The target is the DUF2845 domain-containing protein from Atopomonas hussainii.

Target sequence: MKAIPLSLTLLAGLLMASQAHAMRCGSKLVNEGDLAFEVLERCGEPKSRDIVGYTLSYDQRREFKIEEWIYGPKSGVYYILNFEGTRLHRIETRRKQ

Starting antibody Fv, with heavy (HC) and light (LC) chains each numbered sequentially: VH: EVQLQQSGPELVKPGASVKMSCKASGYDISKGRLHWVKQKPGQGLEWIGYIYALIDDIKYNEKFKGKATLTSDKSSSTAYMELSSLASEDSAVYYCARSWGTLGFGYWGQGTLVTVSA VL: NIMMTQSPSSLAVSAGEKVTMSCKSSQSLLDSSSGKNYLAWYQQKPGQSPKLLIYWASNRQSGVPDRFTGSGSGTDFTLTISSVQAEDLAVYYCHQSLNGYTFGGGTKLEIK

Co-folded model of the target and the binder:
Amino acid sequence: MKAIPLSLTLLAGLLMASQAHAMRCGSKLVNEGDLAFEVLERCGEPKSRDIVGYTLSYDQRREFKIEEWIYGPKSGVYYILNFEGTRLHRIETRRKQ
Amino acid sequence: EVQLQQSGPELVKPGASVKMSCKASGYDISKGRLHWVKQKPGQGLEWIGYIYALIDDIKYNEKFKGKATLTSDKSSSTAYMELSSLASEDSAVYYCARSWGTLGFGYWGQGTLVTVSA
Amino acid sequence: NIMMTQSPSSLAVSAGEKVTMSCKSSQSLLDSSSGKNYLAWYQQKPGQSPKLLIYWASNRQSGVPDRFTGSGSGTDFTLTISSVQAEDLAVYYCHQSLNGYTFGGGTKLEIK
């Protein structure tokens, strides 16, 4: 009995579950922790960018922008990217209703 | 600067509906989640729902499905909440608020008082 | 579906005293990929709208005095005011935004 089909199915299932926190742009992936310029290089311009808020650094001497970028819809899914300054903090998905 | 200006107080009869507004200035109201929050007099805060108009994403707290309807109009920069079949438990101050990504609700309107009285 | 429980429901202290209030969630608020707890604290003074005080459990928002400290992780969170001032008279709410949006019941702080 070939173990490859079962092992590949389980591995594919795990990879698809972990991809719920990543965004694919062609052959490239964008993950939480990536820099904004890396996202632009891999995925191009988003559908929308917006500054949604501001906060201060730990030492309270710098203002950080909180930005939100929208990609998609990709196969009926919007990707909401939340940036803390230049670093991608969180990727959320919302299915187009 | 971002501001959320809410419509004035409402005195309404049981069984009626009310539609209140939240006018945004300083940003495109269709971008980002605009939330609505209920606060009964002397009581805590209760999340009603949000509208993210740019992506047609509207989400309700299950307790308010069928009670609240959220809409927005980009051309007037105004979000709306309609409350239907009003009863005494609907008497409250209602806030609109804009989330700051994952930090929480950073911008709040001043609130709209709704009083349901026979 | 995450429930938020605050305690105590109210307390009264003298100016200059230390205050500690608790917020507990029914599920962990830690987002493993970002390492952040999606827990915020709001201050609501009488007759005013709520104001964001603390985000990600422990980060003070701009303009918030350093006597306010948020701490905790997972399901147990604390707001501490190291030396209460008269202007701190308010109700304090915790709020989770990891899955849905849920406020705690609030802790009313009074100054004797």

Every structure and binding outcome described here comes from computation rather than experiment.

Q: What happens when HC R33L, HC I55M, HC W100I and LC Y38E are made together in the starting design?

A: The result is a large predicted loss, and the starting design remains the incumbent, the best design so far. Originally, HC R33 forms a salt bridge with target E92, HC I55 rests against target Y78 and I80, HC W100 hydrogen-bonds to the backbone of target V52, and LC Y38 hydrogen-bonds to target H89. The variant cannot be placed reliably on the target, so its contacts are unknown and no single replacement can be blamed.

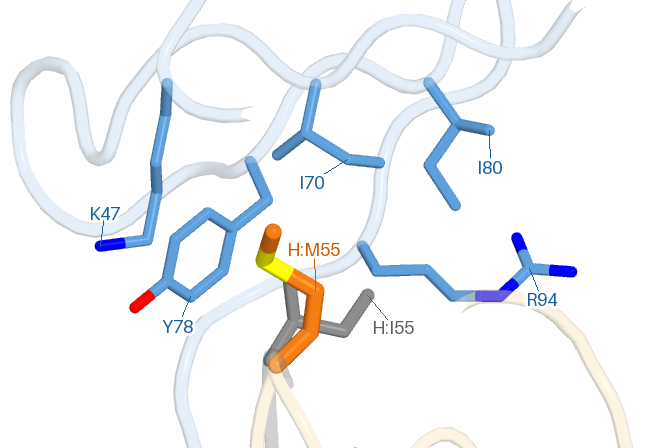
HC I55M, with the variant laid onto the earlier pose near target Y78 and I80, shows the old side chain in gray, the new one in orange and target residues in blue. These views use one predicted model apiece and draw its polar contacts as dashes; the description keeps to bonds found in a majority of the models.

Q: How does HC W100A, in CDR-H3, fare on its own?

A: The modelled interface improves, and this variant becomes the incumbent. The tryptophan lay against target V52 and G53 and made a backbone hydrogen bond, whereas alanine only grazes target V52 and I66. Meanwhile, LC W56 gains contact with target I66. The bulky ring may have kept neighboring loops from settling, at a cost greater than its own contacts were worth.

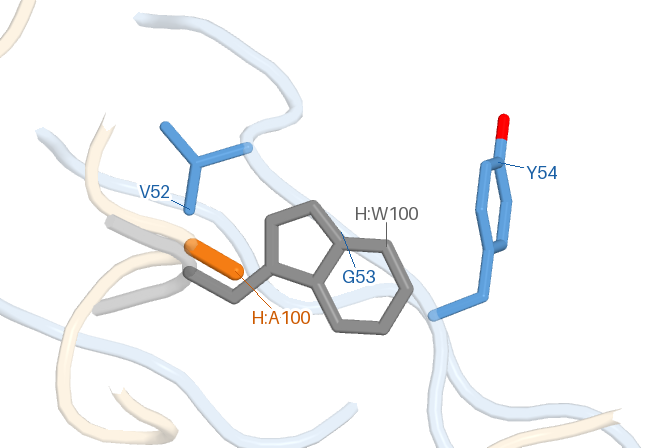
HC W100A is shown beside target V52, G53 and Y54.

Q: What does LC D31Y do in CDR-L1?

A: The variant is predicted to bind more tightly and is carried forward. The aspartate sat close to target E32, placing two negative charges together. Tyrosine hydrogen-bonds to target H21 and E32 and lies against E32 and R90, while LC S33 also comes to rest against target E32. A neutral ring with a hydroxyl probably suits this mixed-charge patch because it adds contact without repelling either charge.

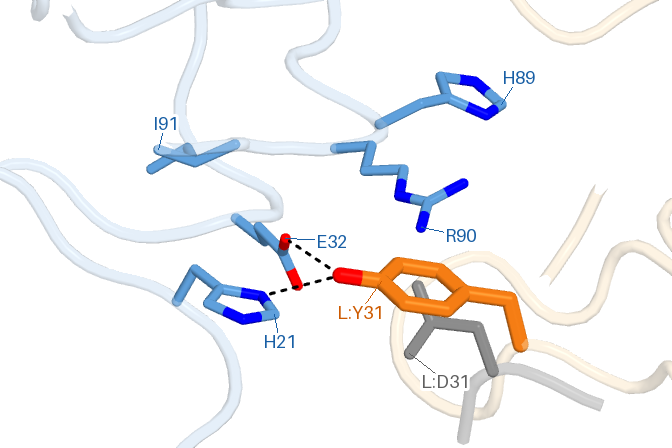
LC D31Y is shown with target H21, E32 and R90.

Q: What comes of combining HC A100W with LC S32I, LC L98Y and LC N99S?

A: The predicted effect is negative, so the incumbent stays. The restored HC W100 regains its hydrogen bond to the backbone of target V52 and touches V52, G53 and Y54. In CDR-L3, the backbone hydrogen bond from LC 98 to target R90 disappears, and LC 32 and 99 have no lasting target contact before or after. The outcome agrees with the earlier preference for alanine at HC 100, although the other replacements could contribute.

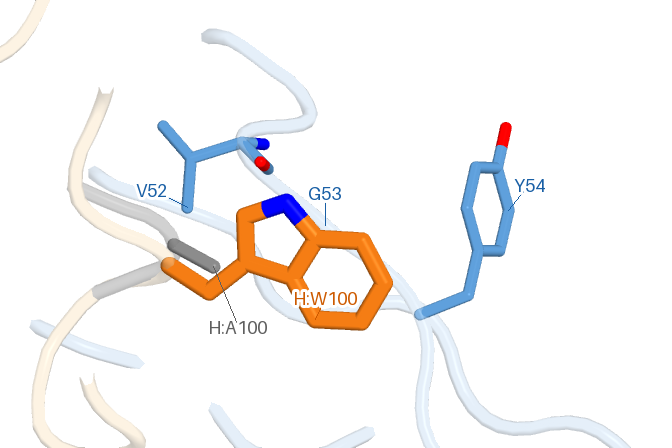
HC A100W is shown next to target V52, G53 and Y54.

Q: Does the conservative CDR-L1 replacement LC K36R make a difference?

A: It brings a predicted gain and joins the incumbent. Both lysine and arginine form a salt bridge with target E84, so the contacts alone do not explain the difference. Arginine's broad, flat guanidinium group may meet the carboxylate with better geometry.

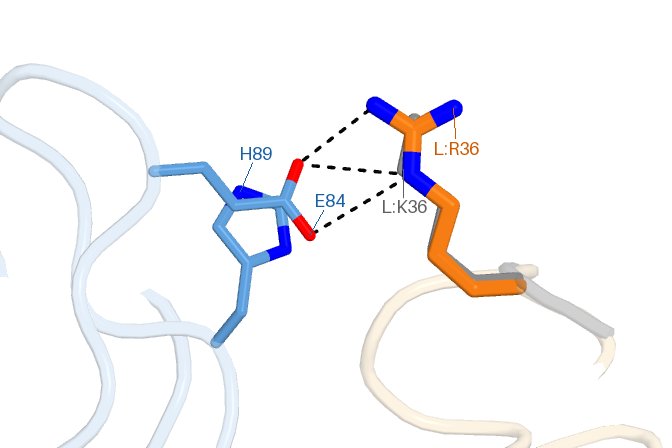
LC K36R is shown with target E84 and H89.

Q: What is the effect of HC R33Q, HC Y52R, LC Y55G and LC L98Q together?

A: The set is computed to be favorable, and all four are kept. In CDR-H2, HC R52 turns a hydrogen bond with target E68 into a salt bridge while still lying against target I70 and I80. HC Q33 gives up the salt bridge to target E92, framework residue LC G55 loses the tyrosine's contacts with target T55, and LC Q98 retains the backbone bond to target R90.

Elsewhere, HC L103 trades target I66 for T55, and HC I55 loses target I80. LC N59 gains a hydrogen bond to the backbone of target L56, and LC R60 gains one to target Q60. The new charge pair and the rearrangement around CDR-L2 are both plausible causes, but neither is isolated.

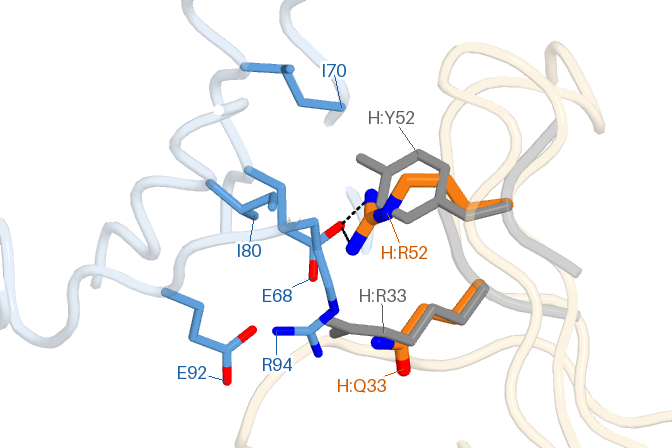
HC Y52R and HC R33Q are shown with target E68, I70, I80, E92 and R94.

Q: How does the design respond to LC R60M in CDR-L2?

A: Predicted binding is about the same, and the incumbent keeps its arginine. Methionine loses the hydrogen bond to target Q60 but lies against that residue, and its backbone bonds to the backbone of target L56. These contacts may roughly offset the one given up.

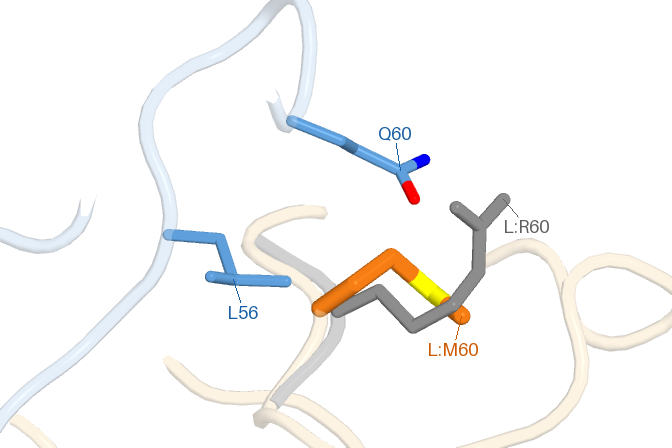
LC R60M is shown beside target L56 and Q60.

Q: What follows from adding a side chain in CDR-H1 with HC G32N?

A: The modelled interface is essentially unchanged in quality, and the replacement is not kept. Glycine only skims target D50 and E68, while asparagine hydrogen-bonds to E68. Since HC R52 already pairs with that glutamate in the incumbent, another partner may add little.

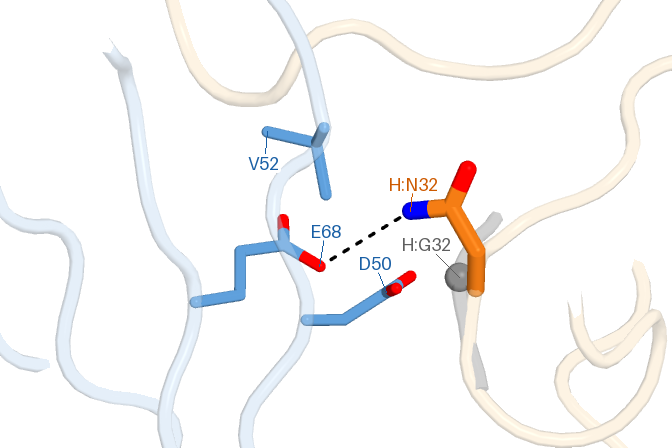
HC G32N is shown with target D50, V52 and E68.

Q: What about an aromatic residue in CDR-L2, LC R60Y?

A: The predicted effect is neutral, leaving the incumbent in place. The bond to target Q60 gives way to hydrogen bonds from the backbone of LC Y60 to target T55 and L56. LC N59 also meets target T55, and LC Q61 bonds to the backbone of target Y54. As with methionine, backbone contacts seem able to stand in for the arginine's bond.

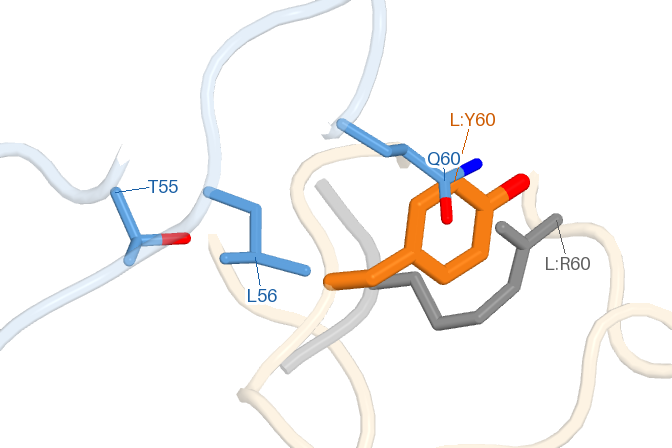
LC R60Y is shown near target T55, L56 and Q60.

Q: Where do HC L54A, HC I55Y, LC S97N and LC Q98H lead as a group?

A: The variant is predicted to bind much more weakly and is set aside. HC A54 loses the leucine's contact with target K47. HC Y55 keeps target K47 and Y78, adds I70 and hydrogen-bonds to S48, while the two LC positions engage target R90 much as before. Although CDR-H3 picks up target N82 and I66, HC K31 loses its hold on target R49 and D50, and HC R52 leaves target I80. Reshaping CDR-H2 may have unseated its neighbors, though the group cannot show which replacement is responsible.

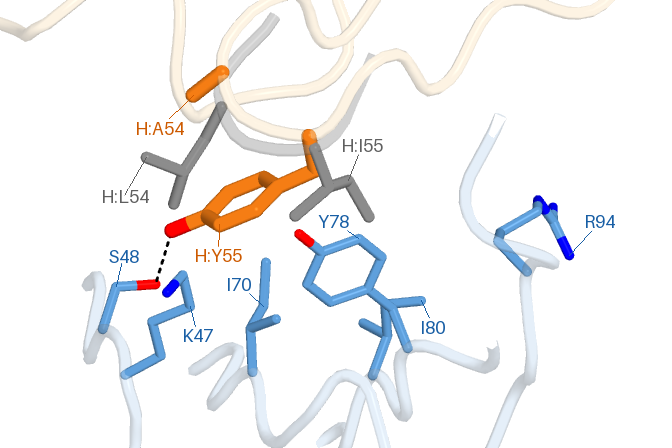
HC I55Y and HC L54A are shown with target K47, S48, I70 and Y78.

Q: How does a positive charge fare in CDR-L1, with LC Y31R?

A: The modelled interface deteriorates, so tyrosine stays. Arginine forms a salt bridge with target E32 and a hydrogen bond with H21, but it also presses its charge against target R90. Together with the original aspartate, this suggests that either charge meets a repelling neighbor here, a conflict that tyrosine avoids.

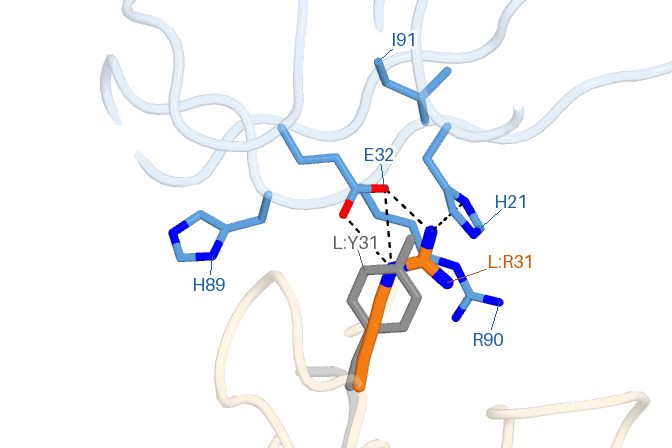
LC Y31R is shown among target H21, E32 and R90.

Q: What does the hydrophobic CDR-L1 replacement LC S34L do?

A: There is no appreciable predicted gain or loss, and serine is retained. Serine already touches target H89, and leucine keeps that contact while reaching target G33. The extra nonpolar surface may be too exposed to contribute much.

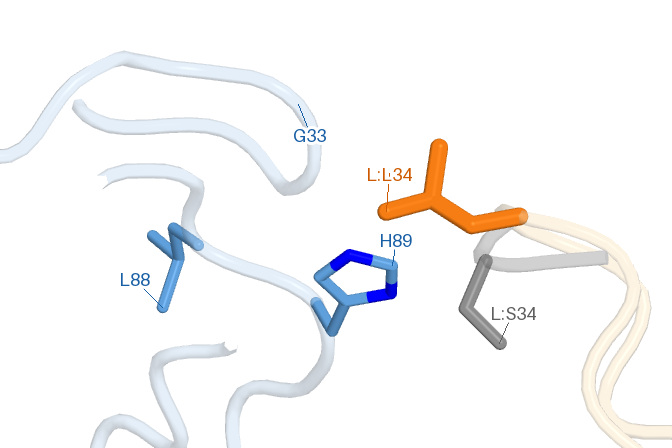
LC S34L is shown beside target G33, L88 and H89.

Q: Does side-chain branching matter in CDR-H3, as in HC L103I?

A: The two designs are predicted to bind about equally, so the incumbent stands. Isoleucine keeps the contact with target T55 and adds I66, but LC Q98 loses its backbone bond to target R90. The changes may cancel, and either aliphatic shape appears to fit.

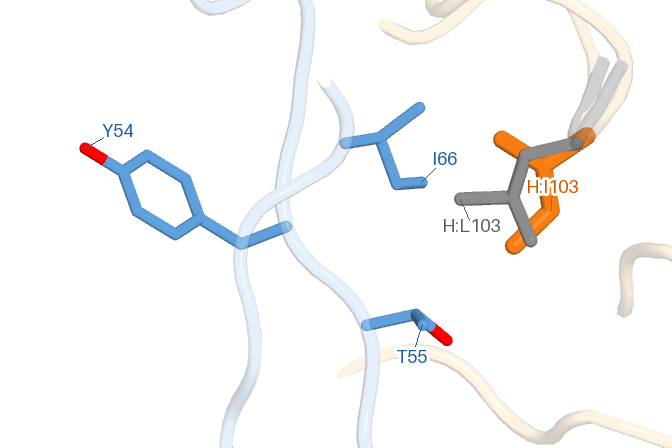
HC L103I is shown with target Y54, T55 and I66.

Q: What happens with an acidic residue in CDR-L1, LC S33D?

A: Predicted binding hardly moves, and the replacement is not adopted. Serine hydrogen-bonds to target E32, whereas aspartate has no persistent contact, perhaps because it avoids the like charge. LC S34 also loses target H89, while LC S62 gains a hydrogen bond to target E63. The serine's bond therefore looks dispensable.

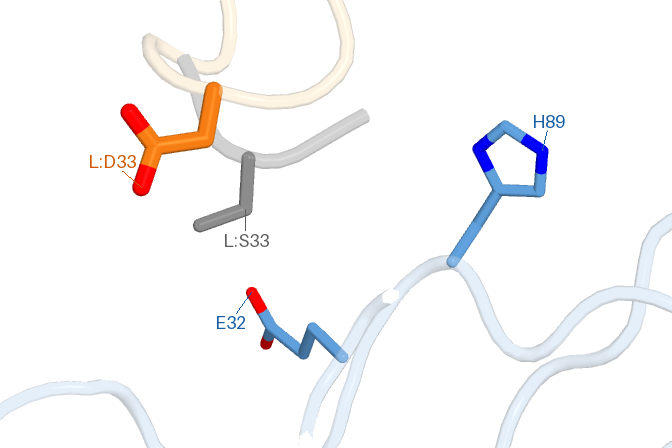
LC S33D is shown near target E32 and H89.

Q: How do HC I55Y, HC K59D, LC S34R and LC R60I perform together?

A: This combination is computed to be unfavorable, and the incumbent is unchanged. HC D59 removes a positive charge near target R94 but makes only marginal contact with it. LC R34 still touches target H89, and LC I60 loses the bond to target Q60. HC Y55 keeps target Y78 and exchanges K47 for I70, while HC L54 loses target K47, HC R52 loses target I80 and LC S33 loses contact with target E32. Both groups containing HC I55Y loosen CDR-H2 contacts, which casts suspicion on the larger ring without isolating it.

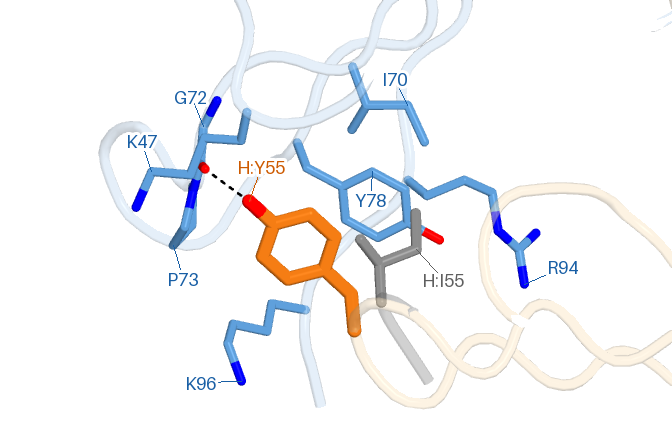
HC I55Y is shown with target K47, I70 and Y78.

Q: What results from HC L54D, which puts an acid near target K47?

A: A predicted loss follows, and leucine remains. Leucine rests against target K47, but aspartate only brushes K47, S48 and I70 and forms no salt bridge. HC K31 and HC R98 also lose their hydrogen bonds to the backbone of target R49 and I51, respectively. A lysine has a long nonpolar stem, and leucine may steady this region by lying along it, something neither aspartate nor the earlier alanine achieves.

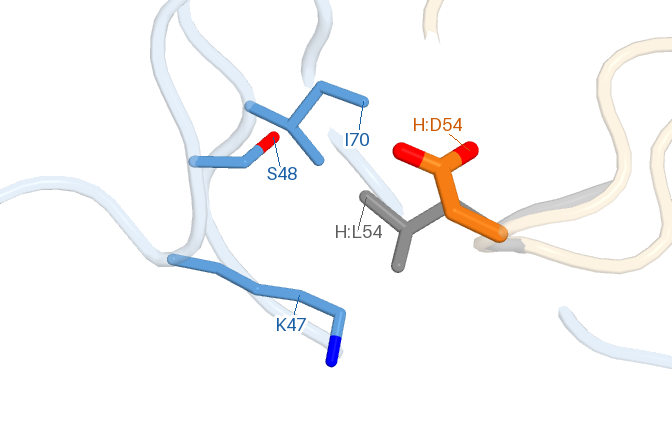
HC L54D is shown beside target K47, S48 and I70.

Q: How does the branched replacement LC S34I compare?

A: The predicted effect is negligible, so serine stays. Isoleucine makes only faint contact with target H89, LC S33 no longer rests against target E32, and LC Q98 loses its bond to target R90. The contacts do not explain why these losses cost so little, but as with leucine, hydrophobic bulk here brings no predicted benefit.

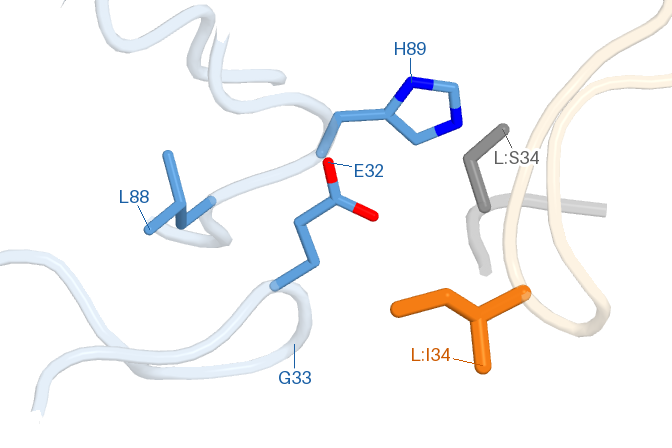
LC S34I is shown with target E32, G33 and H89.

Q: What does LC N59I change in CDR-L2?

A: Modelled binding stays about level, and asparagine is kept. Its hydrogen bond to the backbone of target L56 is replaced by glancing contact with T55 and L56, and HC L54 slips from target K47. The asparagine's bond appears to matter little, and the contacts leave unclear why the slip is tolerated.

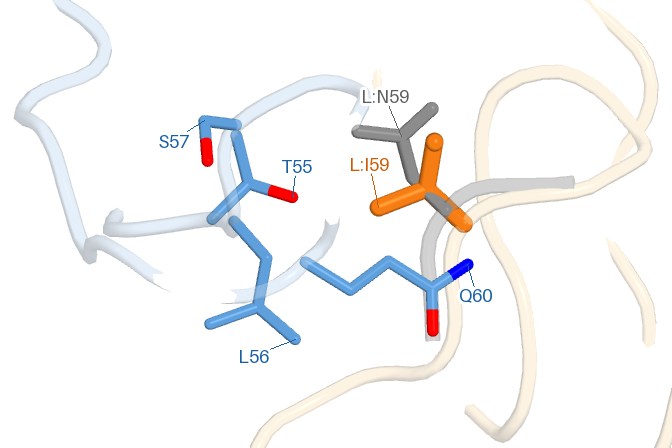
LC N59I is shown near target T55, L56 and Q60.

The best design overall is the incumbent from round 6, which is predicted to bind far more tightly than the starting design and has a confidently modelled interface. It carries HC R33Q, Y52R and W100A, along with LC D31Y, K36R, Y55G and L98Q.

Final sequence: VH: EVQLQQSGPELVKPGASVKMSCKASGYDISKGQLHWVKQKPGQGLEWIGYIRALIDDIKYNEKFKGKATLTSDKSSSTAYMELSSLASEDSAVYYCARSAGTLGFGYWGQGTLVTVSA VL: NIMMTQSPSSLAVSAGEKVTMSCKSSQSLLYSSSGRNYLAWYQQKPGQSPKLLIGWASNRQSGVPDRFTGSGSGTDFTLTISSVQAEDLAVYYCHQSQNGYTFGGGTKLEIK

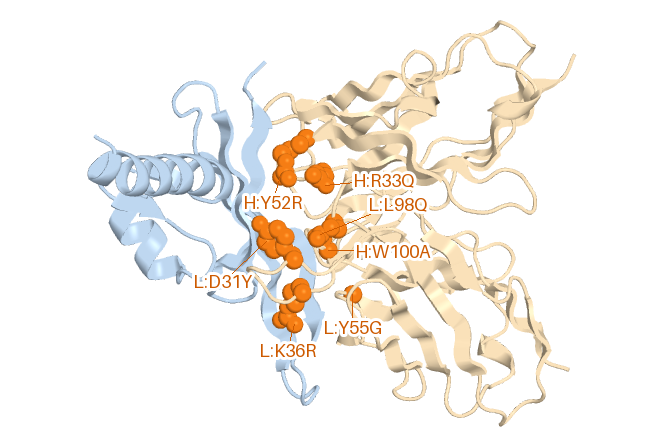
The whole final complex is shown with the target in pale blue, the binder in pale orange and the side chains that differ from the start as orange spheres.

Against this target, the predictions favor a neutral aromatic residue at LC 31 between target E32 and R90, arginine at LC 36 facing target E84, and alanine over tryptophan at HC 100. They also favor leucine at HC 54 against target K47. HC I55 beside target Y78 and HC R52 at target E68 belong to the best design, though they were only varied in groups. The modelled interface further rests on HC R98 pairing with target D50, HC D57 pairing with target R94, and LC W56 covering target T55, I66 and E84, none of which was varied.

LC 33, 34, 59 and 60 and HC 32 and 103 tolerate the single replacements tried, without a predicted gain. The predictions argue against either charge at LC 31, a bulky ring at HC 100 and aspartate at HC 54, and more tentatively against tyrosine at HC 55.